# Mutating a minibinder against a Nitrososphaerota transcriptional regulator

The target is a transcriptional regulator, or possibly one domain of it, from the archaeal group Nitrososphaerota. Its site combines an exposed strand edge, a largely hydrophobic helix face and a neighboring region rich in arginine.

Target sequence: MPRYRLTIRRTFGDLSLETDRLEELVESADKLVSAAKMIESRVGATEQLHGQTEDTAGTARKRRGRSEAALALDAIERLLIPSGFFSTPKTTAEVRLKIAEATGLKLQSRKVSQALGYLYNQKKLTRVGQRGNYRWLKK

Starting binder, 74 residues: NEEGEESLEVTFEEVDGKYILRLKYKKGGKTYYAIAEYDEETEVEITAKNLSKELYSTFKKLVYIFFYKFLLLQ

Backbone model:
């Protein structure tokens, strides 16, 4: 009777799922993430109606529609990688500046870094350097 | 009697602006741990000791789901 439990602890509370197989755990993780996002969206809406604390729930997204991380990812994959921008190593700051030049979007460094890390983990980019000083380049 | 029981707990949380995924695995009276921390500058750092290849591979998949799908697309 193995029990594999996955828990997301957030300010709204804890959300958990249990399974008895490791492969199902990964599948359950996707479901859990979706549920947590839905709950946080409802809590944020309630707080906005009641207390106007939108800035604490994260910076109100000035760019409607998609998250800044998704916008960064799109710009990097669709514009920067195909243009050969990553033929030489680039810092996160250089990537952020290039996105601003190419699209007019002034994205937070944290969101650009998240998008770069994702592409590295998907093996679409590589990196050189050490913790806190990585430079990104094409694979 | 819980001596033969196998359990796995994986917990995602935010502490002091850092995102942490924790794994605690128990089998045969032994407990195994893994931790993944996400930081904007260092990205994902994984610390695991004596995990099986299967558990480590699963943990890495969970790291991807929580740190990419949950955080990146929020």
């Amino acid at each position: 009777m193995p029990r594999y439990r996955l828990t997301i602890r957030r300010t709204f509370g804890d959300l958990s799922l249990e399974t008895d197989r490791l492969e199902e755990l990964v599948e359950s993780a996707d479901k859990l993430v979706s549920a947590a996002k839905m709950i946080e969206s409802r809590v944020g809406a309630t707080e906005q109606l009641h207390g106007q604390t939108e800035d604490t729930a994260g910076t109100a997204r000035k760019r409607r529609g998609r998250s800044e991380a998704a916008l960064a990812l799109d710009a990097i994959e669709r514009l920067l990688i195909p243009s050969g921008f990553f033929s030489t190593p680039k810092t996160t700051a250089e990537v952020r500046l290039k996105i601003a030049e190419a699209t007019g979007l002034k994205l937070q460094s944290r969101k650009v870094s998240q998008a770069l890390g994702y592409l590295y983990n998907q093996k679409k980019l590589t990196r050189v350097g050490q913790r806190g000083n990585y430079r990104w380049l094409k694979k | 009697n819980e001596e033969g029981e196998e359990s796995l707990e994986v917990t995602f949380e935010e502490v002091d602006g850092k995102y942490i995924l924790r794994l605690k695995y128990k089998k045969g009276g032994k407990t195994y741990y893994a931790i993944a921390e996400y930081d904007e500058e260092t990205e994902v750092e994984i610390t695991a000791k004596n995990l099986s290849k299967e558990l480590y591979s699963t943990f890495k998949k969970l790291v991807y789901i929580f740190f990419y799908k949950f955080l990146l697309l929020q």

Every structure and outcome here was predicted by computer, and none was measured in an experiment.

At the start, the binder's first strand paired with the target's backbone from Arg3 to Arg9. The binder's helix lay along target residues Leu22 to Lys37 and reached Tyr118, while its glutamates met target arginines. Each trial mutated the incumbent, the best design so far.

## Trial 1: G4Y/E41D

Binder loop residues Gly4 and Glu41 had no steady target contacts. The calculation was indifferent to replacing them. Tyr4 found no partner and Asp41 only grazed target Arg110, so neither seemed to add much.

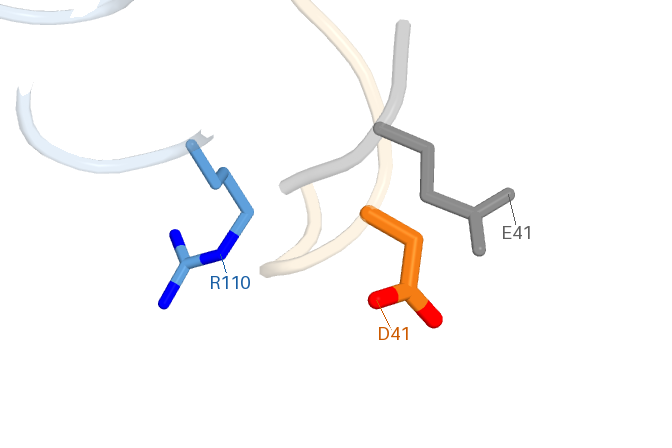
E41D near Arg110, with the old binder superposed on the new pose; the old side chain is gray, the new one orange and target residues blue. Only one of the repeated predictions is pictured each time, with dashes for its possible hydrogen bonds; the text goes by what most predictions agree on, which may be fewer bonds.

## Trial 2: S7T/Y68F

Ser7, in the binder's first strand, brushed target Arg3, and Tyr68, in its helix, rested on target Tyr118. The pair was neither favored nor disfavored. Thr7 behaved like serine, while Phe68 only skimmed target Gln114. Binder Glu14 lost its salt bridge to target Arg10, at no evident net cost.

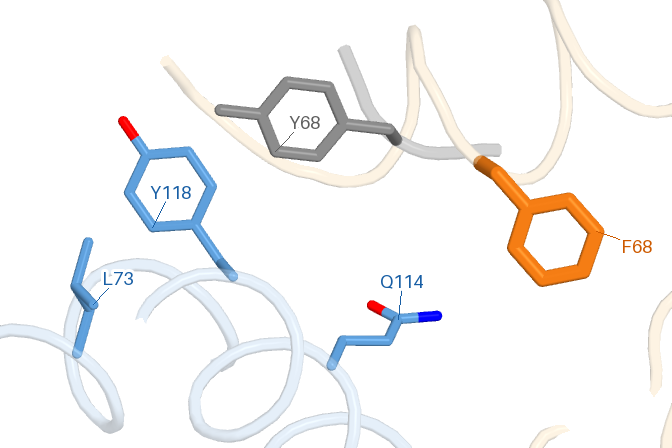
Y68F with target Leu73, Gln114 and Tyr118.

## Trial 3: T47Y/L73F

Binder Thr47, in the fourth strand, had no steady contact, and binder Leu73, just past the helix, hydrogen-bonded through its backbone to target Lys37. The calculation rated the variant level with the incumbent. Tyr47 stayed unengaged, while Phe73 kept the bond and reached target Leu73 and Tyr118. Packing lost at target Arg110 and Gln114 may have offset that gain.

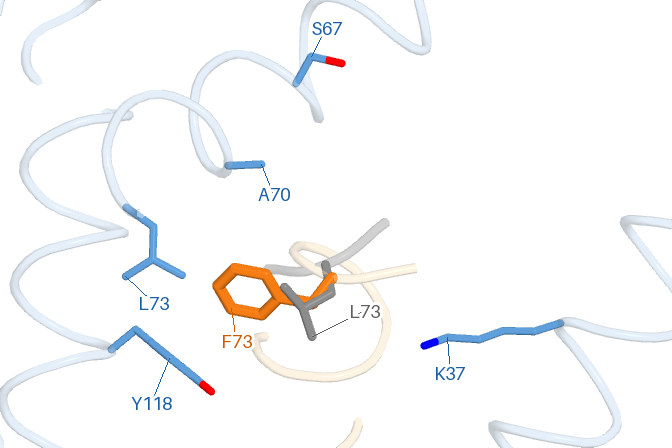
L73F with target Lys37, Leu73 and Tyr118.

## Trial 4: G4Y/L73F

This trial combined mutations at the binder's unengaged Gly4 and at its Leu73, whose backbone bonded to target Lys37. Again the calculation had no preference, and the starting design remained the incumbent. Tyr4 was idle, and Phe73 leaned on target Tyr118 without the Lys37 bond, apparently an even exchange.

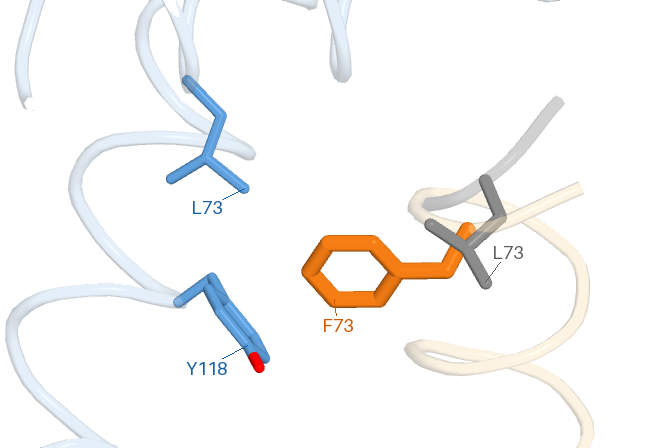
L73F near target Leu73 and Tyr118, with the old binder superposed on the new pose.

## Trial 5: E40D/F66I

Binder loop residue Glu40 lay against target Arg110, while Phe66, in the helix, contacted target Leu6, Ile8, Ala29 and Val33. The calculation favored the pair, which became the incumbent. Asp40 had no steady contact, and Ile66 retained Leu6, Ile8 and Val33. Binder Lys69 also settled against target Asp30. A smaller hydrophobic side chain may seat the helix better between the target's strand and helix, but neither mutation was tested alone.

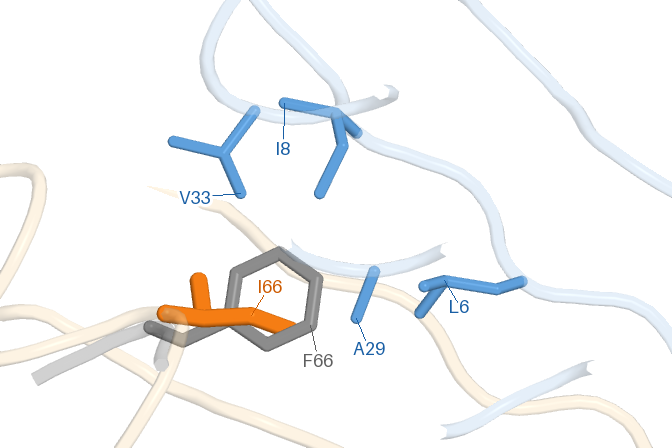
F66I with target Leu6, Ile8, Ala29 and Val33.

## Trial 6: T42G/Y68F

Thr42, in the binder's fourth strand, grazed target Gln114, and binder Tyr68 still rested on target Tyr118. This variant was favored, and both mutations were carried forward. Gly42 lay lightly against target Ser113, Gln114, Gly117 and Arg127, while Phe68 contacted Tyr118 and Asn121. Binder Tyr38 gained hydrogen bonds to the backbone of target Gln114 and Tyr118, and the backbone of binder Asp39 bonded to Gln114.

Removing the threonine side chain may have allowed a closer approach. Y68F had brought no gain in trial 2, but its partner mutation and background differed, so the credit cannot be divided.

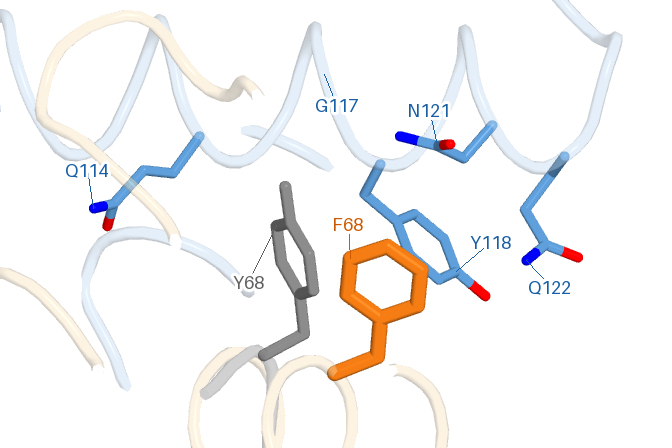
Y68F with target Gln114, Tyr118 and Asn121.

## Trial 7: G42D/L73W

Binder Gly42 sat close to target Ser113, Gln114, Gly117 and Arg127, and binder Leu73 now lay against target Lys37. The calculation disfavored these replacements. Trp73 stayed with Lys37. Asp42 formed a salt bridge to target Arg131, but binder Glu43 lost its own, and binder Tyr38 lost its bond to target Tyr118. The new charge may simply have displaced an existing partner, though the bulky tryptophan could also have been responsible.

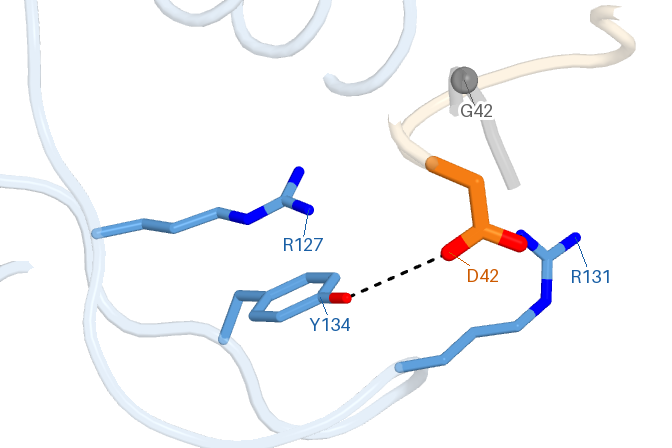
G42D near target Arg127, Arg131 and Tyr134, with the old binder superposed on the new pose.

## Trial 8: N1D/T58Y

The binder's terminal Asn1 had no steady contact, and its helix residue Thr58 touched target Leu22. The outcome was a tie, so the incumbent stayed. Asp1 remained free, while Tyr58 spread across target Leu22, Glu23 and Val26 and hydrogen-bonded to Glu23. Binder Glu54 and Leu55 lost Leu22, suggesting that the ring redistributed packing more than it added any.

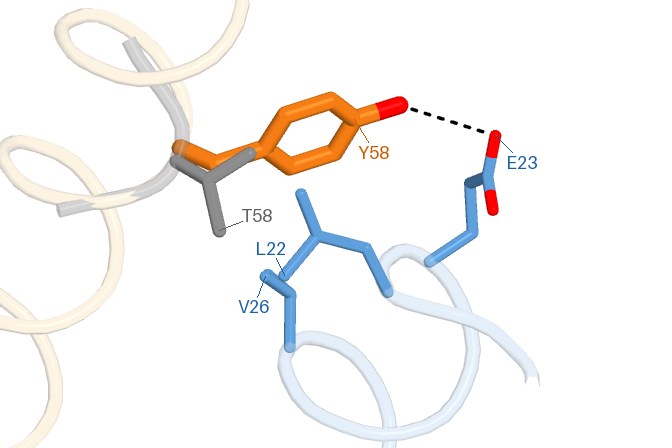
T58Y with target Leu22, Glu23 and Val26.

## Trial 9: N1Q/L62E

Binder Asn1 was unengaged, whereas Leu62, in the helix, nestled against target Leu25 and Val26. The calculation strongly disfavored the variant. Gln1 touched nothing steadily, Glu62 contacted target Leu22 instead, and the pose shifted. The likely cause was a carboxylate on a hydrophobic surface, where it gives up water without gaining a countercharge.

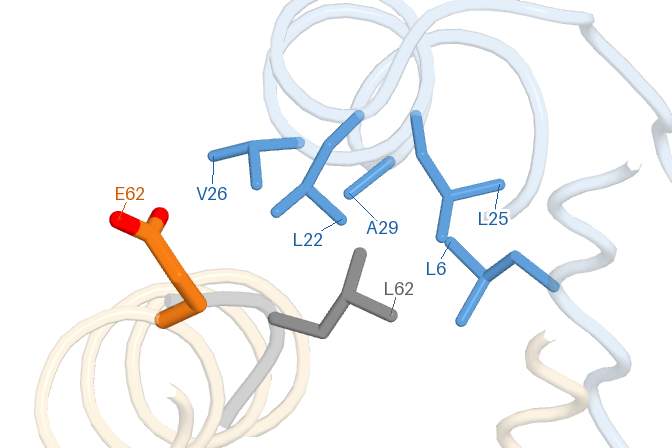
L62E with target Leu22, Leu25 and Val26.

## Trial 10: E41M/E43K

Binder Glu41 now lay against target Arg131 and bonded to the backbone of Gly132. Binder Glu43, in the fourth strand, made a salt bridge to Arg131 and a hydrogen bond to target Tyr134. Replacing both was disfavored. Met41 merely touched Gly132, Lys43 put positive charge beside Arg131, and binder Asp39 lost its salt bridge to that arginine. The acidic cluster had probably been providing useful charge complementarity.

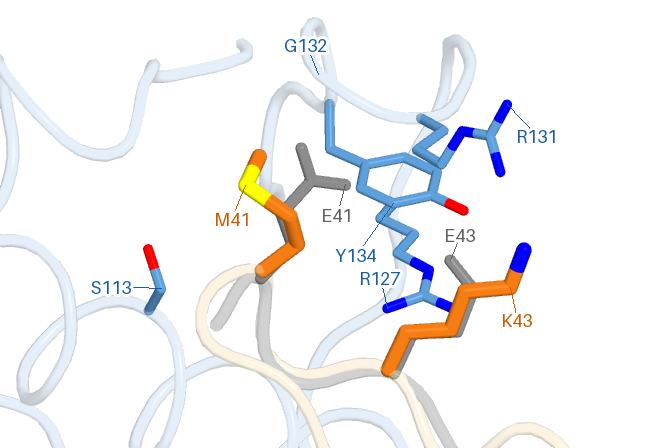
E41M/E43K with target Arg131, Gly132 and Tyr134.

## Trial 11: E5L/E14L

Binder loop residue Glu5 had no steady contact, and Glu14, in the first strand, formed a salt bridge with target Arg10. The calculation favored the incumbent over this variant. Leu5 brushed target Pro2, and Leu14 touched Arg10 but could not pair with its charge. Binder Glu6 also lost contacts with target Pro2 and Tyr4, so either end of the strand pairing may have suffered.

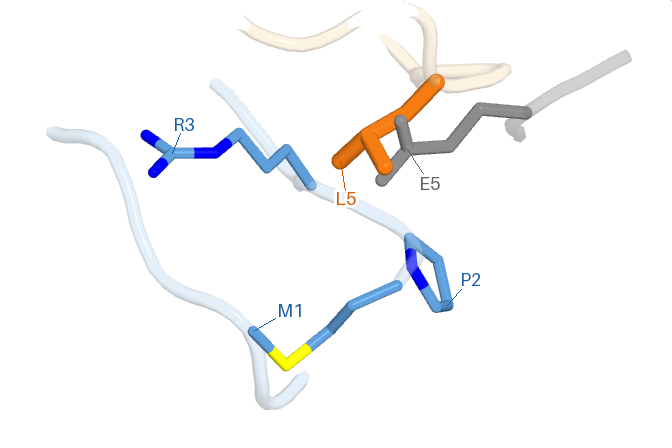
E5L with target Met1, Pro2 and Arg3.

## Trial 12: L62D/Y64Q

In the binder's helix, Leu62 covered target Leu25 and Val26, and Tyr64 leaned on target Asn121. This pair was heavily disfavored. Asp62 retained only Val26, and Gln64 scarcely reached Asn121. Together with trial 9, this suggested that position 62 tolerates an acid poorly, although losing the tyrosine may have contributed.

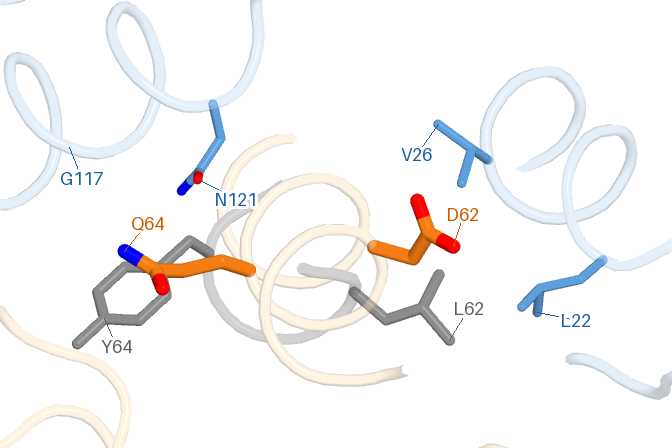
L62D/Y64Q near target Leu22, Val26 and Asn121, with the old binder superposed on the new pose.

## Trial 13: L8K/L72W

Leu8, in the binder's first strand, made backbone hydrogen bonds with target Arg3 and Arg5 and lay against Tyr4. Binder Leu72, late in the helix, contacted target Leu73 and Tyr118. The calculation disfavored the variant by a wide margin. Lys8 kept those strand contacts but brought like charge near Arg3. Trp72 lost the leucine's packing, leaving a backbone bond to target Ser67. Repulsion and poor fit were both plausible causes.

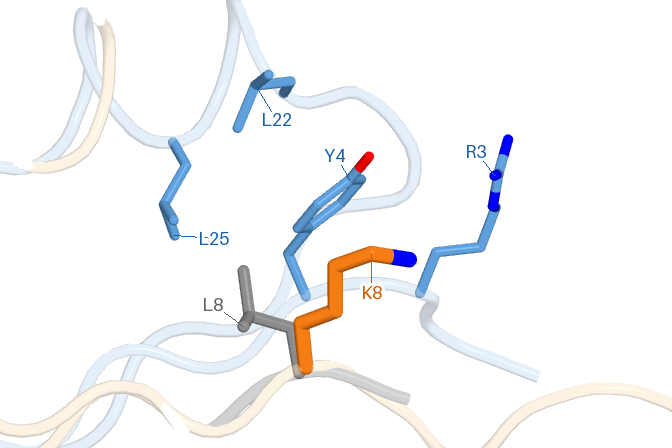
L8K with target Arg3, Tyr4, Leu22 and Leu25.

## Trial 14: T58I/F68Y

Binder Thr58 touched target Leu22, and binder Phe68 rested on target Tyr118 and Asn121. These mutations were disfavored. Ile58 contacted target Val26 instead, while Tyr68 kept the ring's contacts and added a hydrogen bond to Asn121. Binder Glu41 lost its packing against target Arg131, but the contacts offered no clear explanation.

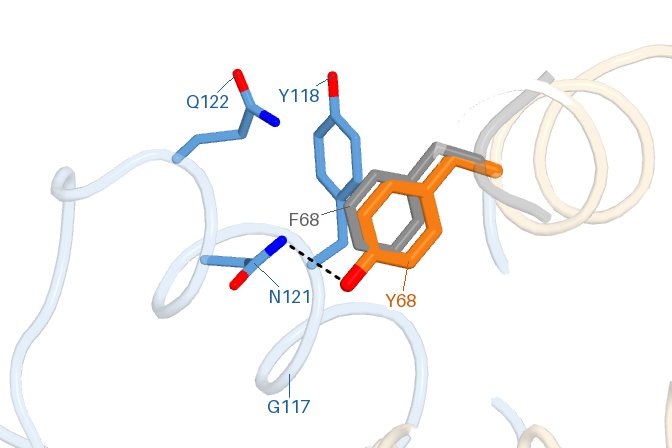
F68Y with target Tyr118, Asn121 and Gln122.

## Trial 15: L8N/F12E

Binder Leu8 and Phe12 both paired with the target's strand backbone, and they lay against target Tyr4 and Ile8 respectively. The calculation disfavored exchanging them. Asn8 preserved the leucine's contacts, but Glu12 lost Ile8 and the regular pairing, making only a hydrogen bond to the backbone of target Arg9. Hydrophobic side chains probably help hold this strand in place.

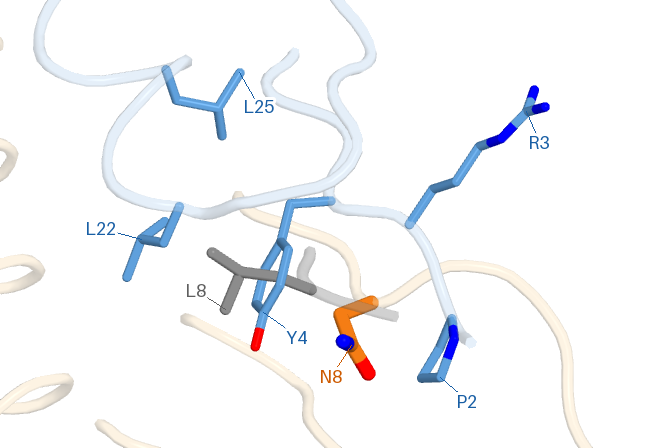
L8N with target Arg3, Tyr4, Leu22 and Leu25.

## Trial 16: D40E/E43G

Binder Asp40 now formed a salt bridge with target Arg110, and binder Glu43 engaged target Arg131 and Tyr134. The result was disfavored. Glu40 touched Arg110 without the salt bridge and gained a backbone bond to target Ser113, while Gly43 only brushed target Arg127. As in trial 10, lost charge pairing was a likely cost.

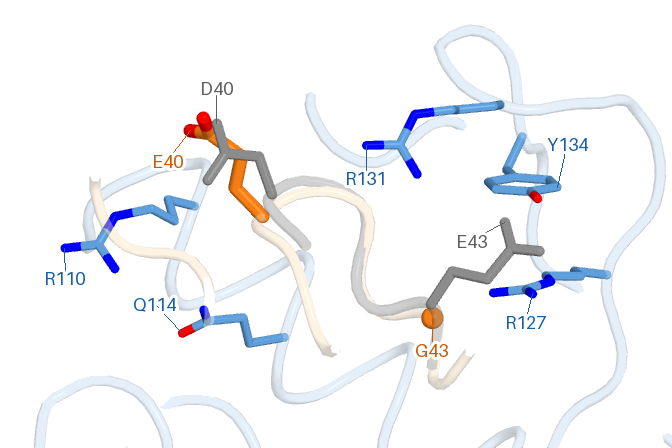
D40E/E43G with target Arg110, Arg127, Arg131 and Tyr134.

## The resulting design

The best design came from trial 6 and carried E40D/T42G/F66I/Y68F. The calculation strongly favored it over the start, and its interface was predicted with confidence.

Final binder: NEEGEESLEVTFEEVDGKYILRLKYKKGGKTYYAIAEYDDEGEVEITAKNLSKELYSTFKKLVYIIFFKFLLLQ

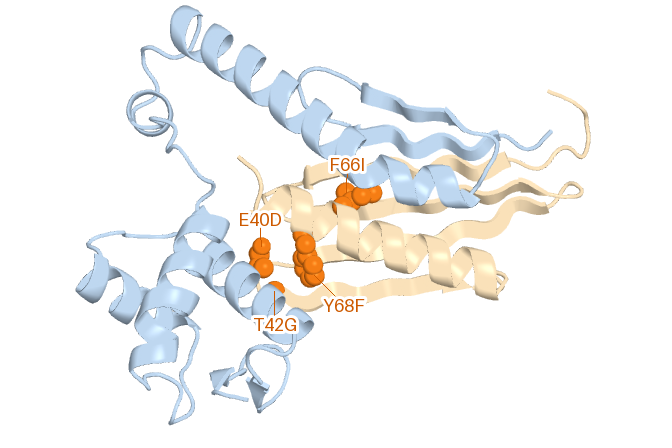
The final complex, with the target pale blue, the binder pale orange and side chains that differ from the start as orange spheres.

## What this target wants

The predictions favor a binder strand paired with target Arg3 to Arg9, with hydrophobic Leu8, Val10 and Phe12 along it and Glu14 facing target Arg10. On the binder's helix they favor nonpolar side chains: Leu62 against target Leu25 and Val26, Ile66 against Leu6 and Val33, and Phe68 and Leu72 against Tyr118. Near target Arg110 and Arg131, they favor binder acids at 39, 40, 41 and 43, with a small residue at 42 and Tyr38 bonding to the target's backbone.

They argue against acids at binder position 62, positive charge at 8 or 43, and tryptophan at 72 or 73. Extra aromatic rings at 4, 47 and 58 brought no predicted gain. All mutations were tested in pairs, so these preferences for individual positions remain inferences.